# Editing a nanobody against an aldehyde-activating protein

A glutamate on a helix, beside a patch of hydrophobic strand residues, marked the site studied on the aldehyde-activating protein from Desulfuromonadaceae. The binder was a 113-residue nanobody. No affinity measurements stand behind this account; structures and outcomes alike are predictions.

Target sequence: MSETITGSCLCSSVQYTINEEIKSIVNCHCNTCKKITGGAFETIAVIEEKNLEITAGENVLTTYQISENAKKHFCGTCGTPIFNLLSKYPGRCMVQVGSFDQPSLVTPAVNIFCESMLPWVKGIAELKCFEQLPTK

Starting nanobody: EVQLVESGGGVVQPGGSLRLSCVASRIDISYKTMAWYRQTPGNQRDWLATITNRGRTNYADSVKGRFTVSRDNAKNTVYLQMNSLRPEDTALYYCRDIIGDYWGQGTLVTVSS

Computed backbone of the complex, before any changes:
């Protein structure tokens, strides 16, 4: 029984469901992925486009043409990245795991573009960790 | 290359009806969320209606109750049935594959007495 994954942008205007058992979760360390997310890397679920259903916010789901071969889709109201399309992978979309309503339901399996991985990413689990904002 | 071709536009009197068609090639619309937009001179494209791959529909308030979006996946075609047309419905009408971000060239609808 496949579990249905749901997701949304920060302001909840864009909402979606993923109607497949997700088999491919990756961390991408390429420089483009860092720029499109504003993070140290991008965590994406690679799914068949036919199994991504936009359930709300079709009128605010906005596209930026990254290159001839890549598009970024995001909420035009709050800026949350939702998914990317790559022409190299027709019929598939790369959904941002950070936009899942329950991102803990998935686990990345591989790192890709490790040649561009930030040197400190490997050590982030060893940093001092506060449950919330730092205390003394 | 993906093509979306709208047709069915024309000149109609107020209160009349038209049915627009959008025929897709080089994509299979059976799993696509498709939408209709319109554009008047000097303005941005306005969203009108959406139909998901599962058949769920949504409409802008300005057309709700007068326009109906539908699909025929076997013909790779999306339709917009426009009833009770008004002069302010005069516009260039576009279909769009929302996720793929492909647009048609548009079909002109003129509502005039």

Residues are numbered sequentially along each chain, not by an antibody scheme. Each round edited the best design so far, called the template.

## Round 1: K32→G + D101→Q

The nanobody carrying K32→G + D101→Q was predicted to underperform the template. In CDR1, K32 had formed a salt bridge with target E49, while D101 in CDR3 had rested against target T63. The variant could not be placed reliably, and neither edit could be blamed alone.

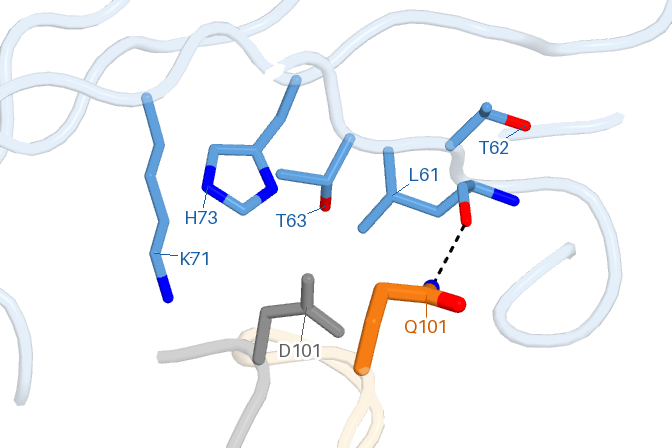
D101→Q near target T63, K71 and H73, with the old side chain gray, the new one orange and target residues blue. Here and below, any dashes link polar atoms that lie close in one sampled model; the text goes by what most predictions agree on, which may be fewer bonds.

## Round 2: G100→Q

When G100→Q was applied, predicted binding went up, and the edit was kept. Glycine had offered only a backbone hydrogen bond to target K71. Glutamine preserved it and added a side chain that lay against target E49 and hydrogen-bonded to it, a plausible gain because amides are good donors to carboxylates. Binder N53 also gained a bond to the backbone of target L52.

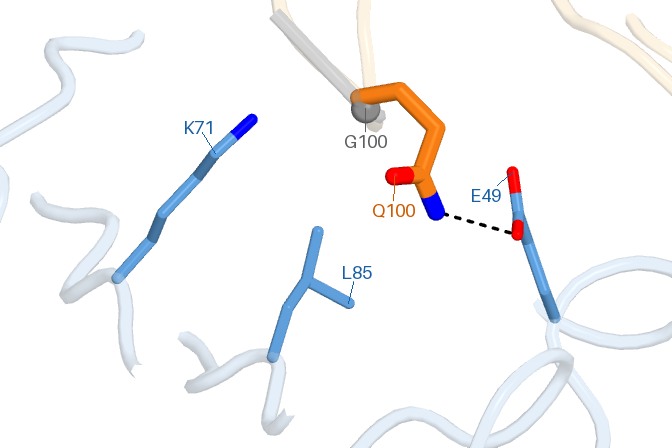
G100→Q with target E49, K71 and L85.

## Round 3: D97→N

With D97→N, binding was expected to be poorer, so the template stood. This CDR3 aspartate had sat close to the like charge of target E49, whereas asparagine made no lasting target contact. Removing an apparent repulsion did not help, and the contacts did not explain why.

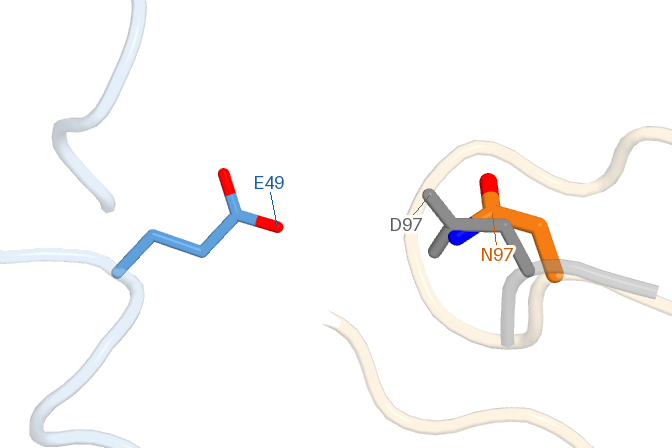
D97→N with target E49.

## Round 4: T52→V + N53→H

The T52→V + N53→H variant looked like a better binder in the model and became the template. In CDR2, valine gave up threonine's hydrogen bond to target E53 but still leaned on that residue. Asparagine had bonded to the backbones of target K50 and L52; histidine kept the first bond and added packing against K50.

Elsewhere, binder W47, R96 and I99 gained contacts with target N59, E58 and I54, respectively, while binder K32, T50 and R54 lost some packing. The credit could not be divided between the edits.

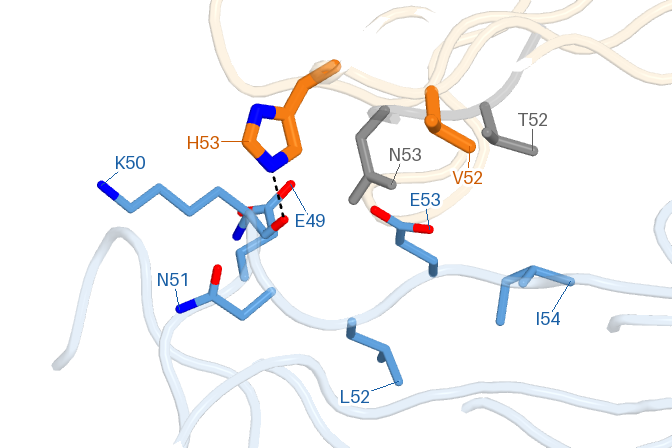
T52→V + N53→H with target K50, L52 and E53.

## Round 5: Y31→W

For Y31→W, the computed strength of binding stayed about the same, and tyrosine was retained. Both CDR1 rings lay against target K50, suggesting that the larger one had nothing more to offer.

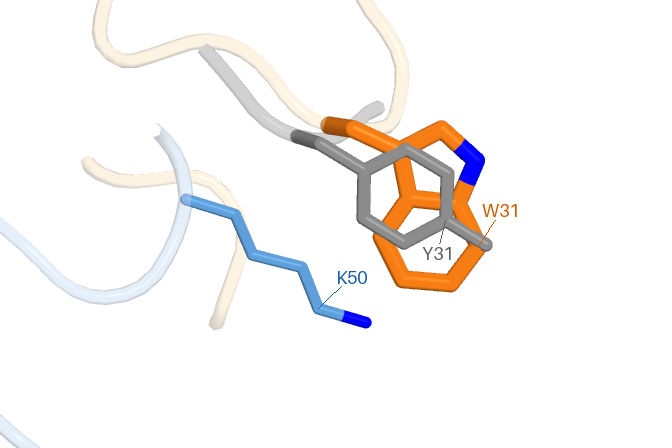
Y31→W with target K50.

## Round 6: H53→Y + Q100→R

The design carrying H53→Y + Q100→R fell short of the template in predicted binding and was dropped. Tyrosine still touched target K50 but lacked histidine's hydrogen bond to its backbone. Arginine replaced glutamine's hydrogen bond to target E49 with a salt bridge and reached target L85. This round alone could not separate their effects.

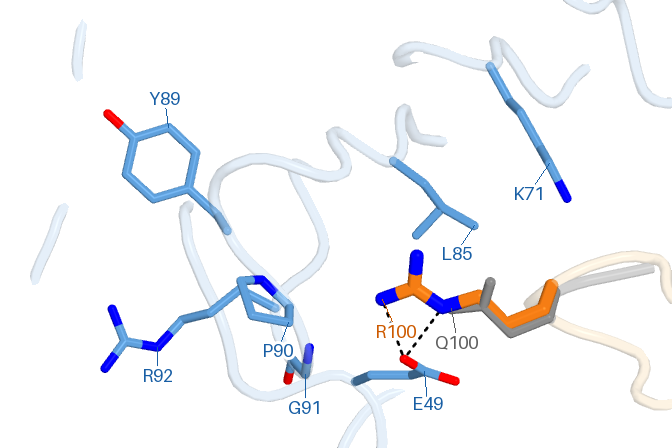
Q100→R with target E49, K71 and L85.

## Round 7: D101→E

When D101→E was applied, modelled binding went down sharply, and the template was unchanged. Aspartate had both packed against and hydrogen-bonded to target T63; with glutamate, no dependable complex emerged. Since the charge was the same, the extra methylene probably spoiled a close fit.

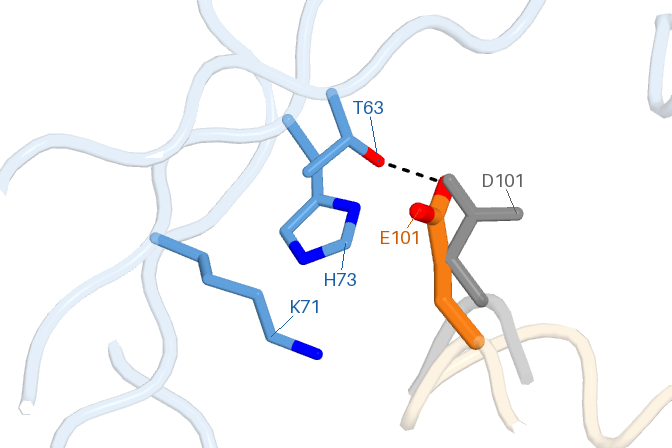
D101→E with target T63, K71 and H73.

## Round 8: H53→E

Once H53→E was made, binding was predicted to be poorer, so histidine stayed. The binder's new glutamate only grazed target K50 and lost the bond to its backbone. An opposite charge near the lysine apparently could not replace histidine's packing and hydrogen bonding.

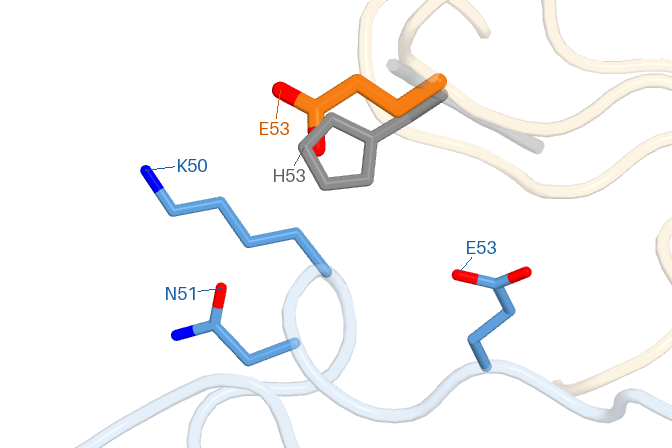
Binder H53→E with target K50, N51 and E53.

## Round 9: I99→R

The I99→R variant looked like a far worse binder in the prediction and was discarded. Isoleucine in CDR3 had nestled among target E49, L52, I54, F83 and L85, whereas arginine left the binding mode uncertain. Burying a charge in this largely hydrophobic patch was probably too costly, even with E49 nearby.

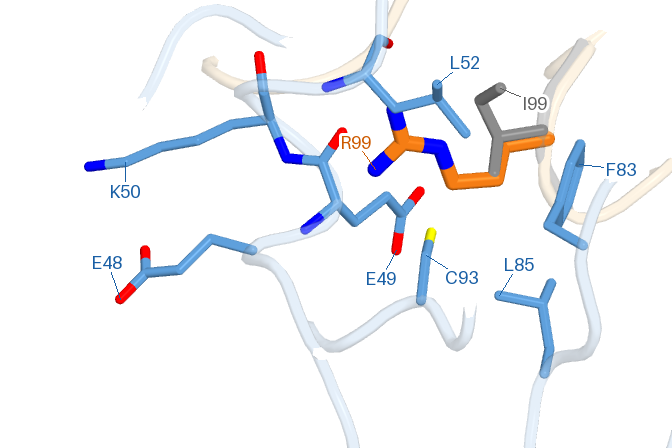
I99→R, laid onto the template's pose, with target E49, L52, F83 and L85.

## Round 10: K32→M

For K32→M, predicted binding strength shrank greatly, and lysine remained. Methionine has a similar reach but cannot form the salt bridge to target E49, and the variant found no convincing placement. This pointed to the positive charge as the useful feature, consistent with round 1.

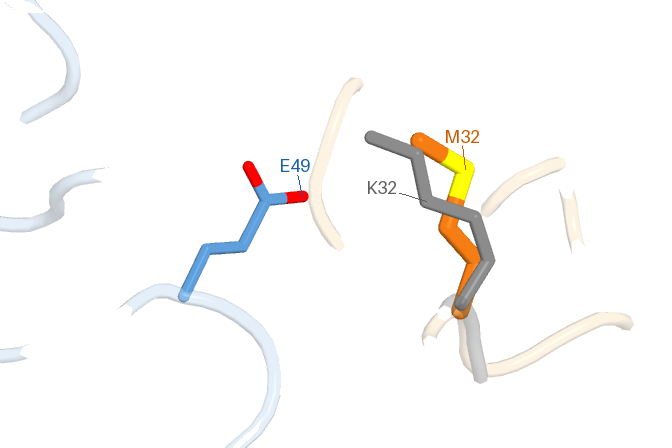
K32→M with target E49.

## Round 11: Q100→R

Carrying Q100→R alone, the nanobody was predicted to underperform the template, which was kept. Arginine again traded the hydrogen bond to target E49 for a salt bridge and touched target L85, while binder R96 lost its bond to the backbone of target E58. The longer, charged side chain may have fitted less well despite its attractive contacts.

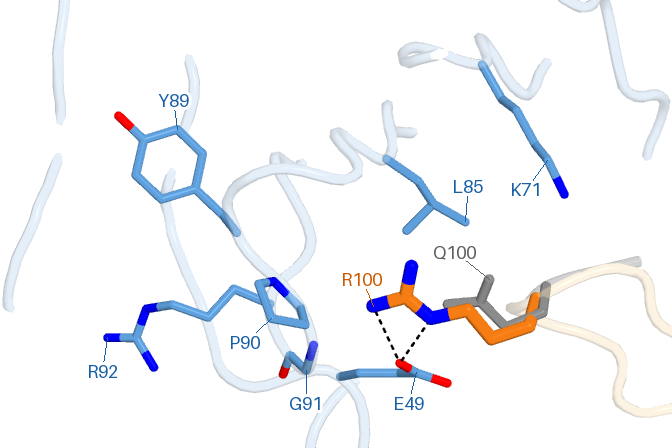
Q100→R with target E49, K71, L85 and R92.

## Round 12: I98→L

When I98→L was applied, computed binding rose, giving a new template. Isoleucine had touched only target E58, but leucine also reached target I54 and L61. Moving the branch one carbon outward apparently brought this CDR3 side chain onto the hydrophobic strands. Framework Y37 also came to rest against target E58.

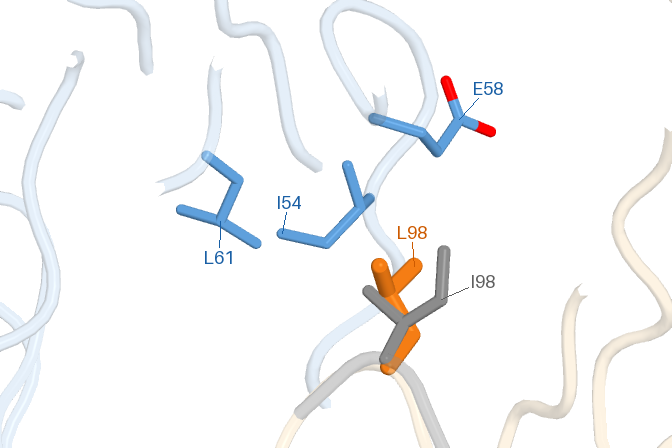
I98→L with target I54, E58 and L61.

## Round 13: Q100→Y + D101→N

With Q100→Y + D101→N, binding was expected to be far poorer, and both edits were dropped. Tyrosine preserved the contacts with target E49 and K71 and added L85, while asparagine preserved those with target T63. Binder I99 gained a backbone bond to target H73 but left L52, and binder Y37 lost its packing on target E58. These modest shifts did not explain so large a decline.

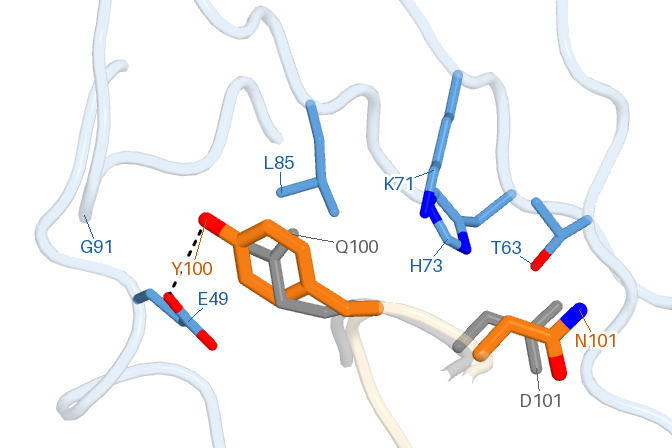
Q100→Y + D101→N with target E49, T63, K71 and L85.

## Round 14: L98→D

The L98→D variant was modelled as a much worse binder, so leucine stayed. No trustworthy arrangement replaced its packing against target I54, E58 and L61. A short carboxylate was presumably ill suited to two hydrophobic neighbors and another acid.

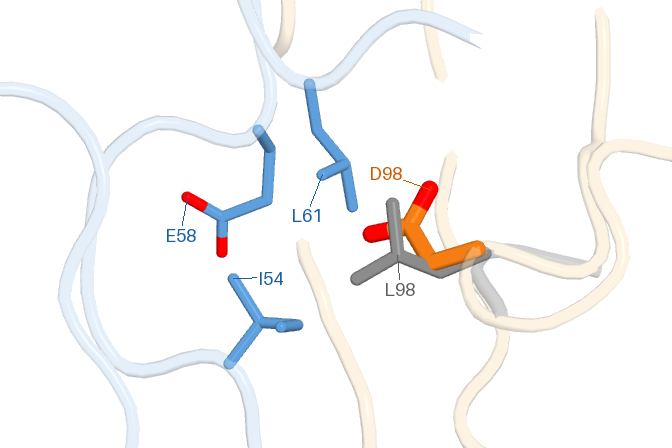
L98→D, laid onto the template's pose, with target I54, E58 and L61.

## Round 15: Y31→R + D97→S

For Y31→R + D97→S, predicted binding weakened, and the template stood. Arginine replaced ring packing with a positive charge near target K50, while serine removed the negative charge near target E49 without forming a stable contact. Binder I99 and Q100 also stopped packing against E49. Repulsion from K50 was a plausible cause, but round 3 suggested that losing D97 could also have contributed.

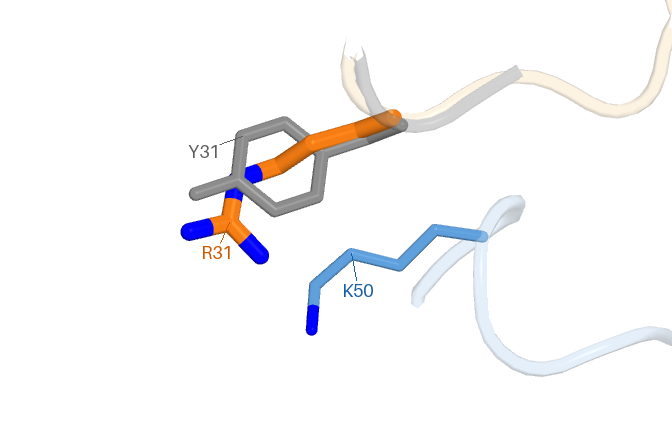
Y31→R with target K50.

## Round 16: T33→S

The nanobody carrying T33→S was predicted to outperform the template and replaced it. Threonine in CDR1 had made no persistent target contact, and serine only brushed target L52. Binder R54 gained a hydrogen bond to target N51, while binder Y37 lost its packing against target E58. Removing a methyl group may have let the loops settle differently, since direct contact explained little.

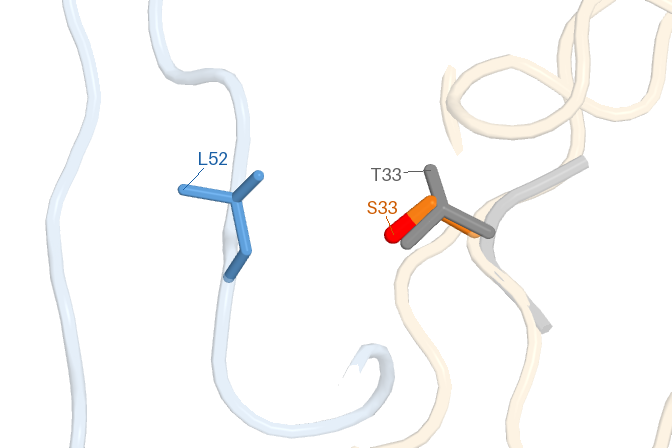
T33→S with target L52.

## Round 17: Q100→Y

When Q100→Y was applied alone, predicted binding went down, and glutamine was retained. Its side chain had by now formed hydrogen bonds to both target E49 and K71. Tyrosine lost these, although it kept the E49 packing and the backbone bond to K71, touched target L85 and bonded to the backbone of target G91. An amide, able to donate and accept at separate atoms, seemed better suited to bridging an acid and a base.

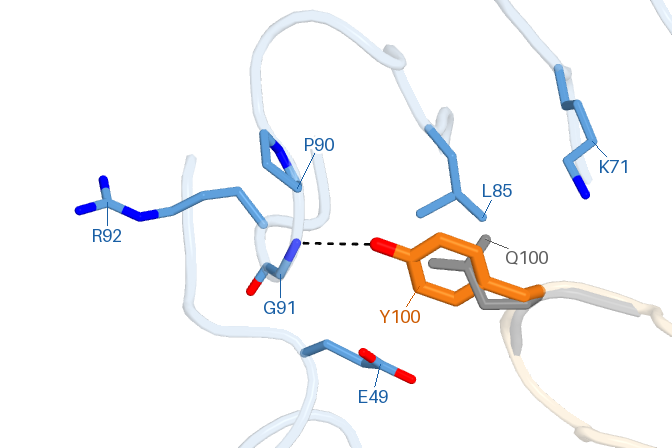
Q100→Y with target E49, K71, L85 and G91.

## What the target wants from a binder

The best design combined T33→S + T52→V + N53→H + I98→L + G100→Q. It was predicted to bind far better than the starting nanobody, with a confidently modelled interface.

Final nanobody: EVQLVESGGGVVQPGGSLRLSCVASRIDISYKSMAWYRQTPGNQRDWLATIVHRGRTNYADSVKGRFTVSRDNAKNTVYLQMNSLRPEDTALYYCRDLIQDYWGQGTLVTVSS

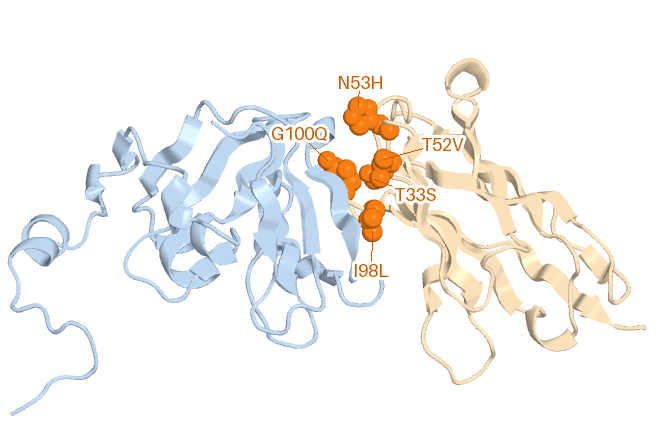
The final complex, with the target pale blue, the binder pale orange and side chains that differ from the start as orange spheres.

The predictions favored a hydrophobic center in CDR3, with L98 against target I54 and L61, and I99 against target L52, I54, F83 and L85. Around target E49, they favored a positive charge at binder position 32 and a glutamine amide at 100. Short aspartates were preferred at binder 101, beside target T63, and at 97, despite the nearby like charge.

Near target K50, either aromatic ring served at binder position 31, and histidine did well at 53, having arrived together with valine at 52. Serine was preferred to threonine at 33. Binder R54 and R56 formed salt bridges with target E53, though neither was tested by an edit.

The predictions argued most strongly against charging binder position 98 or 99, neutralizing 32 or lengthening 101. They also disfavored arginine or tyrosine at 100, where reaching more of the target did not improve computed binding.